Residue replacements in a minibinder against a citrate lyase subunit beta-like protein

The binder covers a strand of the target, the nonpolar face of a neighbouring helix and the loop that joins them. The target is the citrate lyase subunit beta-like protein of Cupriavidus basilensis, possibly represented here by a single domain.

Target sequence: MAAAAIARSYLFVPANRPERFAKANASGAHAVILDLEDAVSDKDKCRARGLLEAYLANGGSGMVRINATQTEWFEGDVRLGREQGVTGIVLPKAESAADVALVARHLRARR

Starting binder, 80 residues: DSEEFLEKFFKKLEPSLKEFSGASVMIEKQEDGDSLMVIFPFKTKEQRDRLVKEFEDEEIEIIVEGDKVYIIPYLPEEDD

Backbone model:
Amino acid sequence: MAAAAIARSYLFVPANRPERFAKANASGAHAVILDLEDAVSDKDKCRARGLLEAYLANGGSGMVRINATQTEWFEGDVRLGREQGVTGIVLPKAESAADVALVARHLRARR
Amino acid sequence: DSEEFLEKFFKKLEPSLKEFSGASVMIEKQEDGDSLMVIFPFKTKEQRDRLVKEFEDEEIEIIVEGDKVYIIPYLPEEDD
């Protein structure tokens, strides 16, 4: 089980490049990670979230890498976990177990 | 039982999250529960070995690949 999880492929796509999402989903990767963090400059992170929100609102799906809890974008980013199409979250630069629990709560809020 | 394990796991995790900056946590939604993986980058063999020793547990799988230690707790199945 754990070896299978490590062997799985994850494809990162910048969230400010929505034109790439369909091709990424068709790639055969285990999961596509729509990235709001390292792949997106600070000045573009809010716009990227908006593009990602639109994609999810139109039936899109994927995992999302959100910005770290210490950043101004975290609160808006973590709420994406409530969207039906979000299959998981990657939290970078985690600093506490409470941060992890908060992310998990948002992923479970729509059950 | 599963709540006790997760509480114990998070208590073990907290000091390492503070000491080893740059850790990522992946939570993936599954039909029968969530899966959790904590990914610690390391720069030195000593950091790697400390992480492996810290999380050594029969309910935790540890994989070292490249410059990362993957910590994967066995989570109990959802149903029943």

In the starting design, the binder's first strand and the loop before it pair with the target's backbone between Thr87 and Ala94, while its first helix lies against target residues from Ala94 to Val100. All structures and binding outcomes here are computed predictions, and none is an experimental measurement.

Mutant 1. Replacing binder Leu17 with Ser, Ser24 with Phe, Glu28 with Asp and Leu36 with Lys gives a large predicted loss against the starting design. No reliable complex is obtained, so the new contacts are unknown. Leu17 originally rests on target Ala94, Glu95 and Ser96, and Leu36 grazes target Val100. Making both polar may remove useful nonpolar packing.

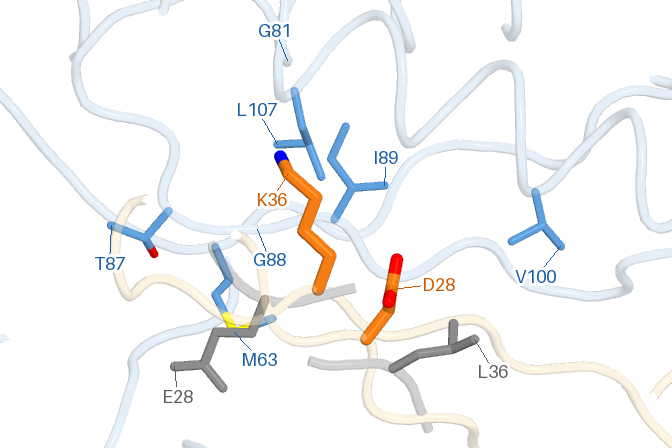
Leu36 to Lys and Glu28 to Asp, overlaid on the earlier pose, with old side chains gray, new ones orange and target residues, including Met63 and Val100, blue. Each close-up shows one of several predicted models, with close polar atoms joined by dashes; some don't hold up in repeat predictions, and the text doesn't count them.

Mutant 2. With Leu17 to Trp and Glu28 to Leu, the binder ranks far worse. Leu28 still meets target Met63, but Trp17 retains only Ala94 of its target partners, adding a hydrogen bond to that residue's backbone. Binder Glu14 also loses target Ser96 and Ala97, suggesting that the bulky ring unseats the helix.

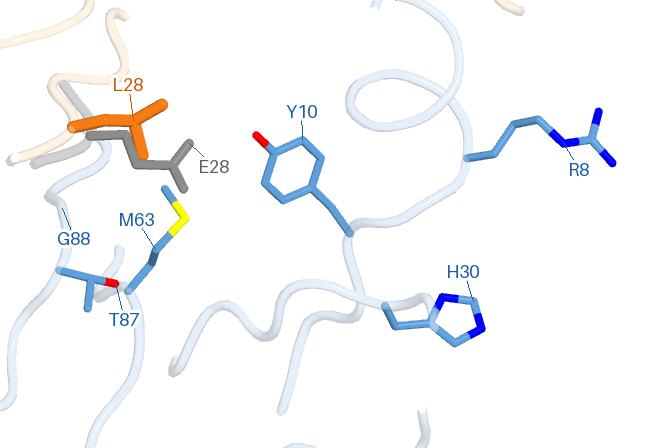
Glu28 to Leu, with target Tyr10, His30 and Met63.

Mutant 3. Phe10 to Leu and Asp34 to Ala increase predicted affinity, and this mutant becomes the running best. Binder position 10 moves from target Ala97 and Val100 to Val100 and Ala101, while position 34 gives up a salt bridge to target Arg108. Leucine may fit these small nonpolar residues better than a ring does, although neither replacement is tested alone.

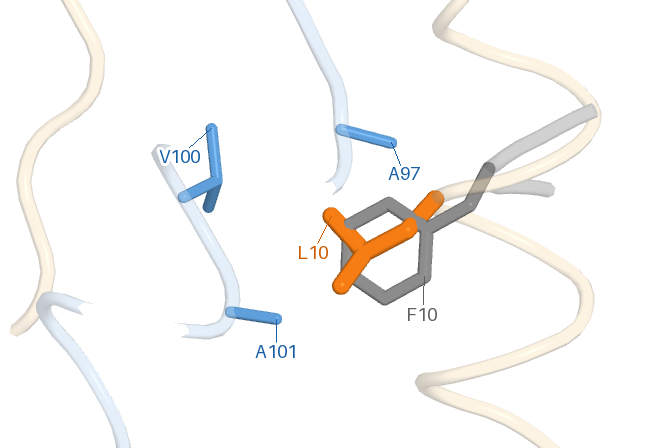
Phe10 to Leu, with target Ala97, Val100 and Ala101.

Mutant 4. A binder carrying Ser24 to Lys, Val25 to Tyr, Lys29 to Asn and Lys68 to His is predicted to bind far more weakly. It cannot be placed on the target with confidence. Val25 ordinarily pairs with the backbone of target Leu91 and faces target Val100, where tyrosine may lack room. Lys24 could also be repelled by target Arg65.

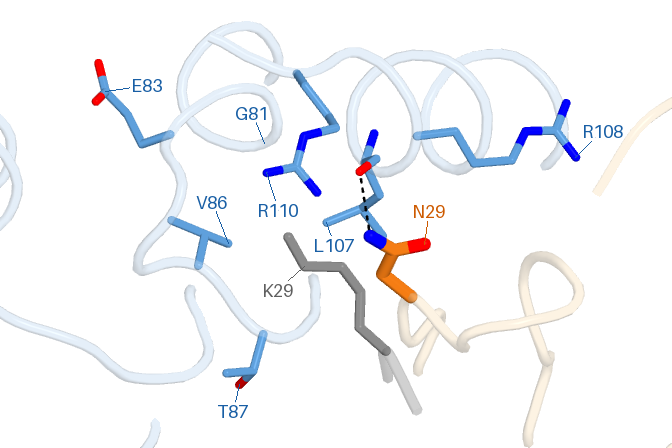
Lys29 to Asn, with target Val86, Thr87 and Leu107.

Mutant 5. Lys18 to Leu, Ala23 to Val, Met26 to Leu and Tyr70 to Phe leave the ranking about the same. Binder Val23 preserves the backbone bonds to target Lys93 and Ala94, and Leu26 covers target Tyr10, Met63 and Val90 as methionine does. The lost hydrogen bond from binder Lys18 to target Glu95 brings no evident net cost.

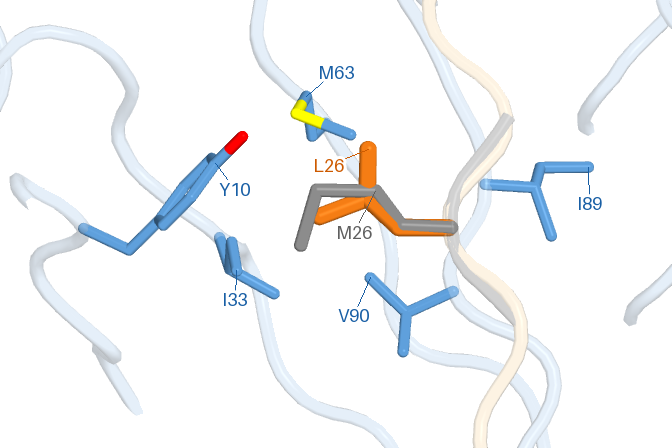
Met26 to Leu, with target Tyr10, Met63 and Val90.

Mutant 6. After Glu14 to Trp, Ile27 to Met, Lys29 to Phe and Ser35 to Asp, predicted affinity decreases sharply. The two rings lose the side-chain hydrogen bonds to the target backbone at Ala97 and Val86. Binder Met27 touches target Val103 but not Ala104 or Leu107, so branched isoleucine may fill this patch better.

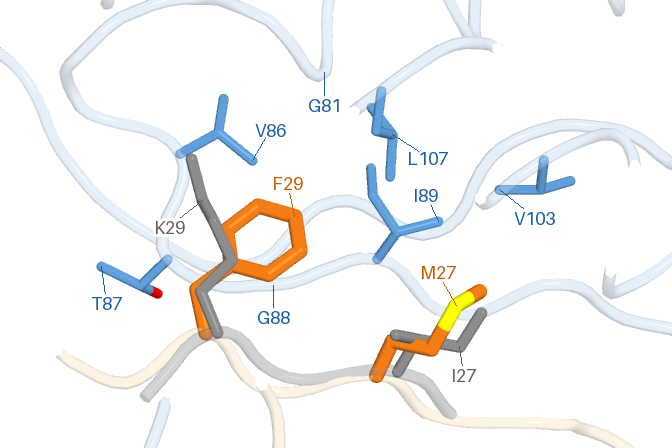
Lys29 to Phe and Ile27 to Met, with target Val86, Val103 and Leu107.

Mutant 7. Ala23 to Leu, Val25 to Trp, Glu28 to Tyr and Ile63 to Tyr produce a large predicted loss. No dependable arrangement of the two chains emerges. All four side chains grow, and since binder positions 23 and 25 normally bond to the target backbone, crowding there could prevent the strands from pairing.

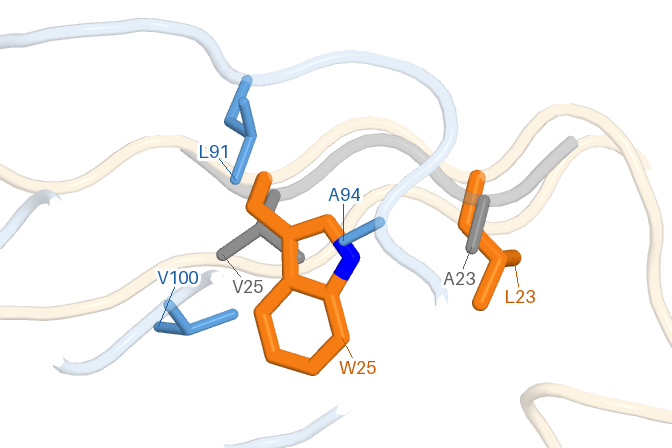
Val25 to Trp and Ala23 to Leu, with target Leu91, Ala94 and Val100.

Mutant 8. The mutant with Lys8 to Glu, Ala23 to Val, Pro73 to Val and Glu78 to Ile is expected to be a stronger binder and is carried forward. Val23 keeps alanine's backbone bonds, Ile78 brushes target Arg108, and binder Glu28 gains a hydrogen bond to target Tyr10. These small changes do not clearly explain the gain. Val73 makes no lasting target contact but might suit its own strand better than proline.

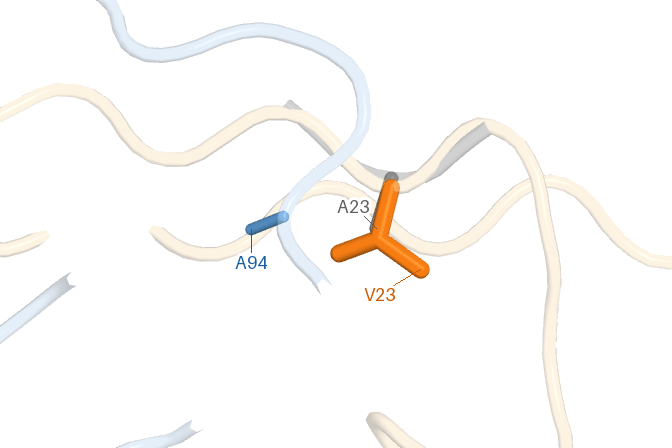
Ala23 to Val, with target Ala94.

Mutant 9. Predicted affinity is essentially unchanged by Ser24 to Glu and Glu65 to Lys, and the running best stands. Where serine only skims the target, Glu24 forms a salt bridge with target Arg65 and lies against Pro92. The bridge may add little, or binder Lys65, which grazes target Ile6, may offset it.

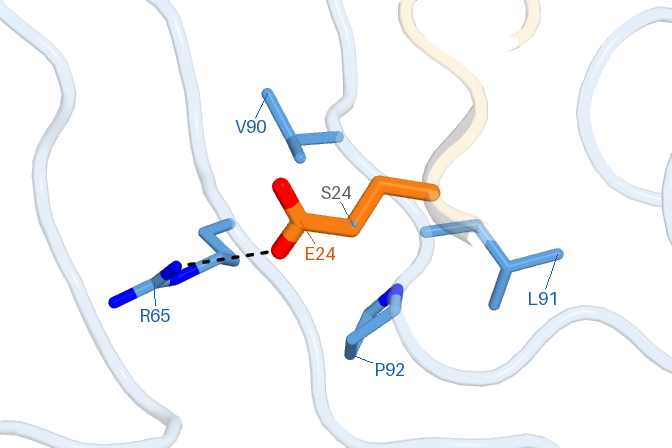
Ser24 to Glu, with target Arg65 and Pro92.

Mutant 10. With Glu3 to Met, Val25 to Arg, Ile27 to Val and Tyr74 to Asn, the binder ranks worse. It shifts on the target, Met3 lacks the salt bridge to target Arg108, and Arg25 meets target Ala94 instead of Val100. Binder Val27 keeps isoleucine's partners. A long charged side chain probably fits poorly in the nonpolar site of position 25.

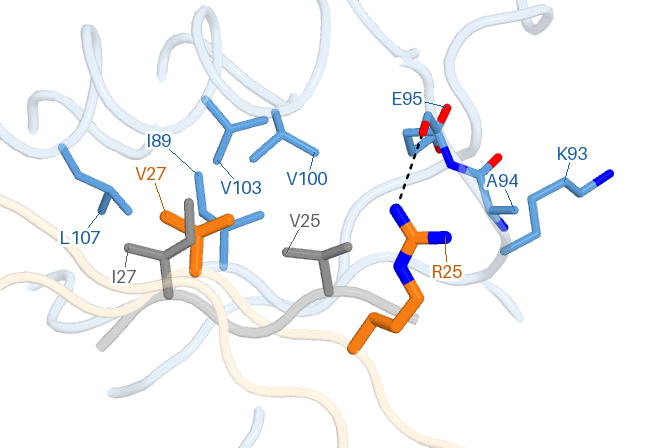
Ile27 to Val and Val25 to Arg, with target Ala94, Val100 and Val103.

Mutant 11. Asp1 to Ser, Met26 to Val, Lys29 to Arg and Asp80 to Asn make no appreciable difference to predicted binding. The shorter Val26 reaches target Val90 but not Tyr10 or Met63, and Arg29 maintains the backbone bond to target Thr87. A new salt bridge between binder Glu65 and target Arg8 may compensate for the reduced packing.

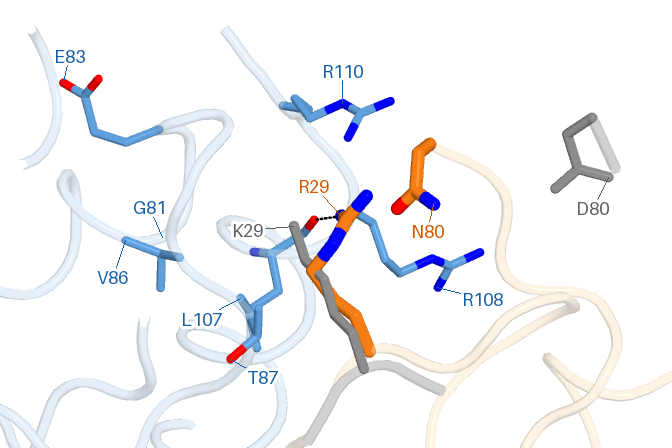
Lys29 to Arg and Asp80 to Asn, with target Thr87, Leu107 and Arg110.

Mutant 12. A weaker binder is expected from Leu10 to Thr, Lys18 to Ala, Ser24 to Leu and Asp80 to Glu. Smaller and more polar than leucine, Thr10 keeps target Ala97 but loses Val100 and Ala101. Binder position 18 no longer bonds to target Glu95, nor binder Glu3 to target Arg108. New packing of Leu24 against target Val90 and Pro92 apparently falls short of replacing these contacts.

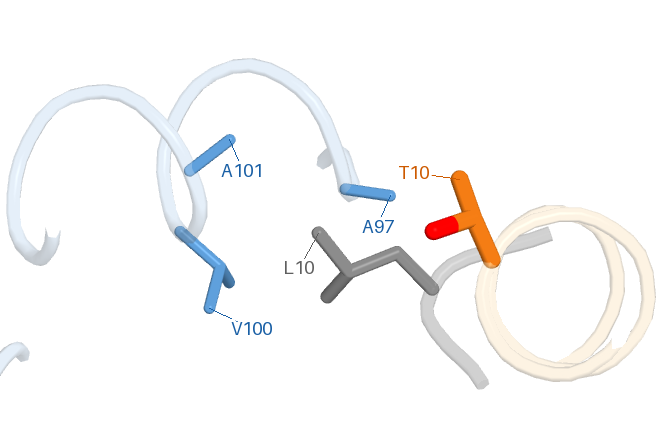
Leu10 to Thr, with target Ala97, Val100 and Ala101.

Mutant 13. Combining Ser24 to Glu, Val25 to Ala, Gln30 to Thr and Glu77 to Ala gives a predicted gain and a new running best. Glu24 bridges to target Arg65, Ala25 retains target Leu91 and Val100, and Ala77 settles against target Ala109 and Arg111, where glutamate has no stable contact. Because mutant 9 contains Glu24 without a gain, the smaller residue at 25 or the docked binder tail may contribute.

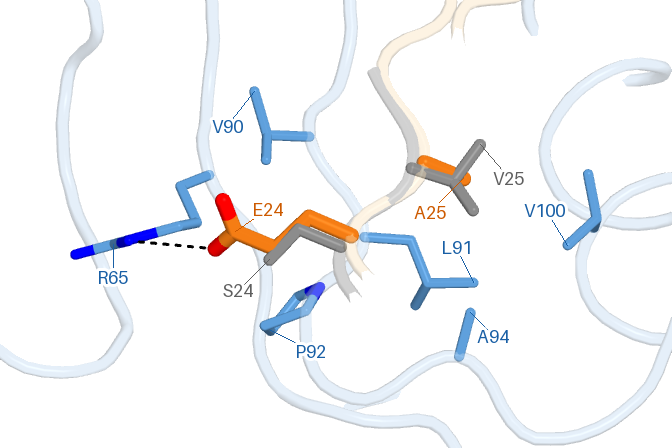
Val25 to Ala and Ser24 to Glu, with target Arg65, Leu91 and Val100.

Mutant 14. With Lys29 to Pro and Glu61 to Tyr, the binder ranks about level with the running best. Proline has neither lysine's amine nor a backbone NH, and the hydrogen bonds to target Gly81, Glu83, Val86 and Thr87 disappear. Packing against target Thr87 and Leu107 persists, and those bonds appear dispensable in this setting.

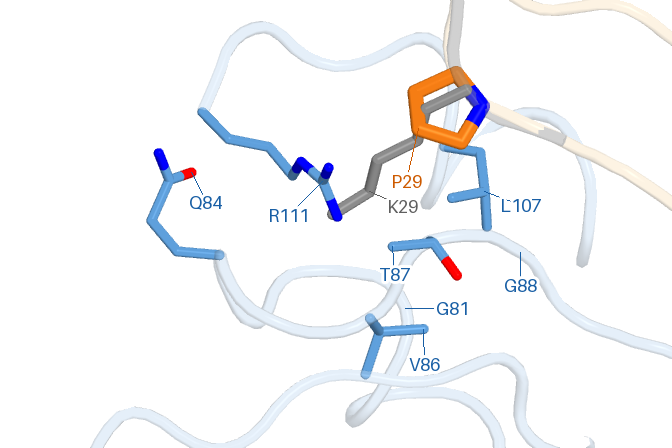
Lys29 to Pro, with target Val86, Thr87 and Leu107.

Mutant 15. Glu31 to Arg, Ala34 to Pro, Leu75 to Asn and Asp79 to His decrease predicted affinity. None of the new residues holds a target contact. Binder positions 34 and 75 release target Arg108, and position 79 loses its salt bridge to target Arg111. Removing two acids plausibly makes a poorer match for this arginine-rich segment.

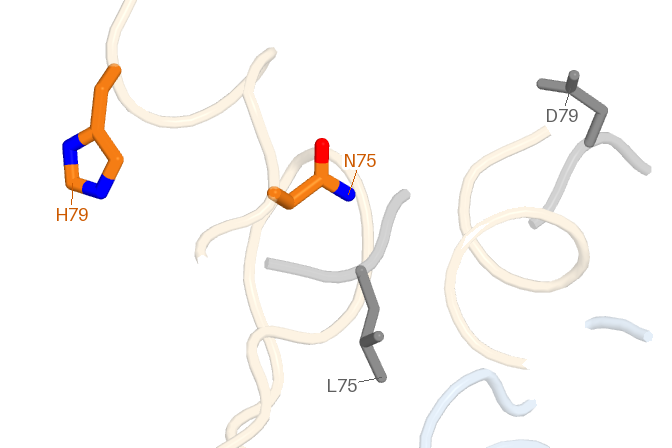
Asp79 to His and Leu75 to Asn, with the old binder overlaid on the new pose and no target residue near enough to draw.

Mutant 16. The binder with Leu17 to Phe and Ile78 to Glu is predicted to bind more weakly. Phe17 keeps leucine's partners, although binder Leu13 and Lys18 lose contacts nearby. Glu78 abandons both isoleucine's packing against target Arg105, Arg108 and Arg110 and its backbone bonds to target Ala109 and Arg111. Nonpolar contact with the arginine side chains may matter more here than opposite charge.

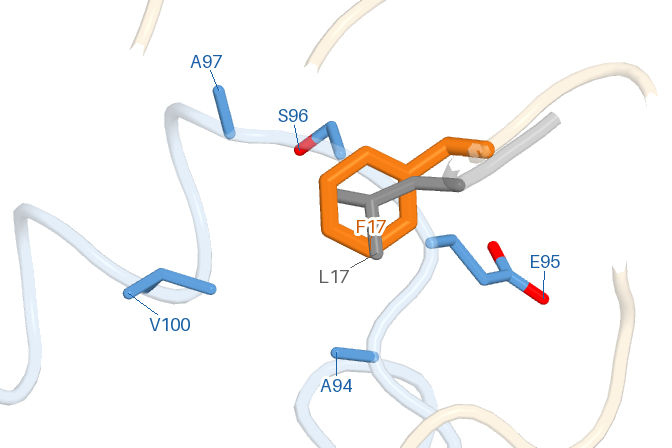
Leu17 to Phe, with target Ala94, Glu95, Ser96 and Ala97.

Mutant 17. The ranking hardly moves with Leu6 to Ile, Lys11 to Glu, Met26 to Val and Glu65 to Asp. Binder Val26 again keeps only target Val90, while Asp65 picks up target Ile6. Together with mutants 5 and 11, this suggests that position 26 accepts several nonpolar side chains.

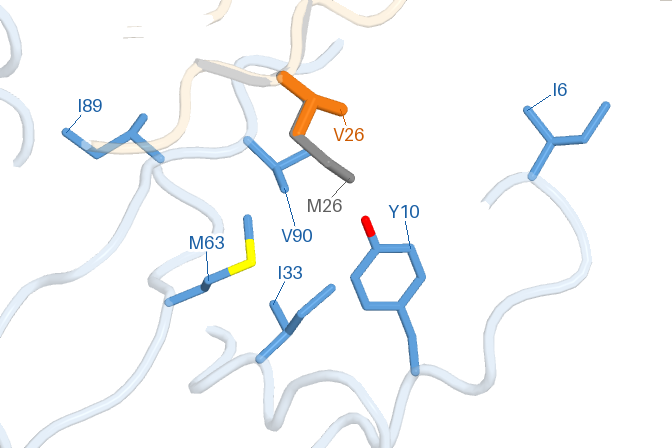
Met26 to Val, with target Tyr10, Met63 and Val90.

Mutant 18. Leu13 to Phe and Glu24 to Asp result in a predicted loss. The binder changes position, Phe13 lacks leucine's contact with target Ala97, and Asp24 loses both the salt bridge to target Arg65 and the packing against Val90. Aspartate keeps the charge but may be too short to reach.

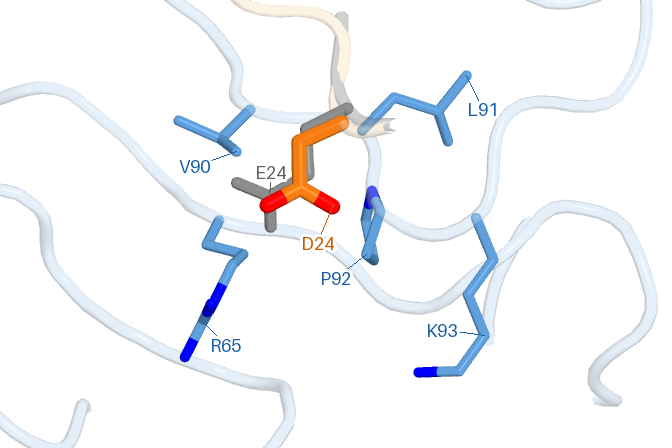
Glu24 to Asp, with target Arg65, Val90 and Pro92.

Mutant 13 is the best design overall and ranks far better than the start, with a confidently predicted interface. It accumulates the replacements of mutants 3, 8 and 13.

Final binder: DSEEFLEEFLKKLEPSLKEFSGVEAMIEKTEDGASLMVIFPFKTKEQRDRLVKEFEDEEIEIIVEGDKVYIIVYLPAIDD

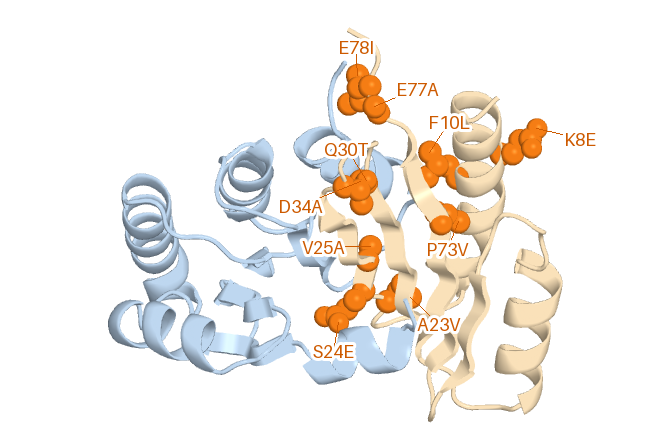
The final complex, with the target pale blue, the binder pale orange and side chains that differ from the start as orange spheres.

Every mutant carries several replacements, so preferences at single positions are inferences. The predictions favor a binder that pairs with the target backbone through positions 23, 25 and 27. Along this stretch they favor Ala or Val at 23, Glu at 24 to reach target Arg65, a small nonpolar residue at 25 facing target Val100, and Ile at 27 against target Val103, Ala104 and Leu107. Binder position 26 tolerates Met, Leu or Val, and position 29 tolerates Lys, Arg or Pro. On the binder helix, the preferred pattern is Leu at 10, 13 and 17, with Glu14 bonding to the target backbone. The target's arginine-rich end is best matched by nonpolar residues at binder positions 75, 77 and 78, followed by Asp79. The predictions disfavor bulky or charged residues at 25, serine or aromatic rings at 17, a shorter acid at 24, and polar replacements at 10, 75 and 78.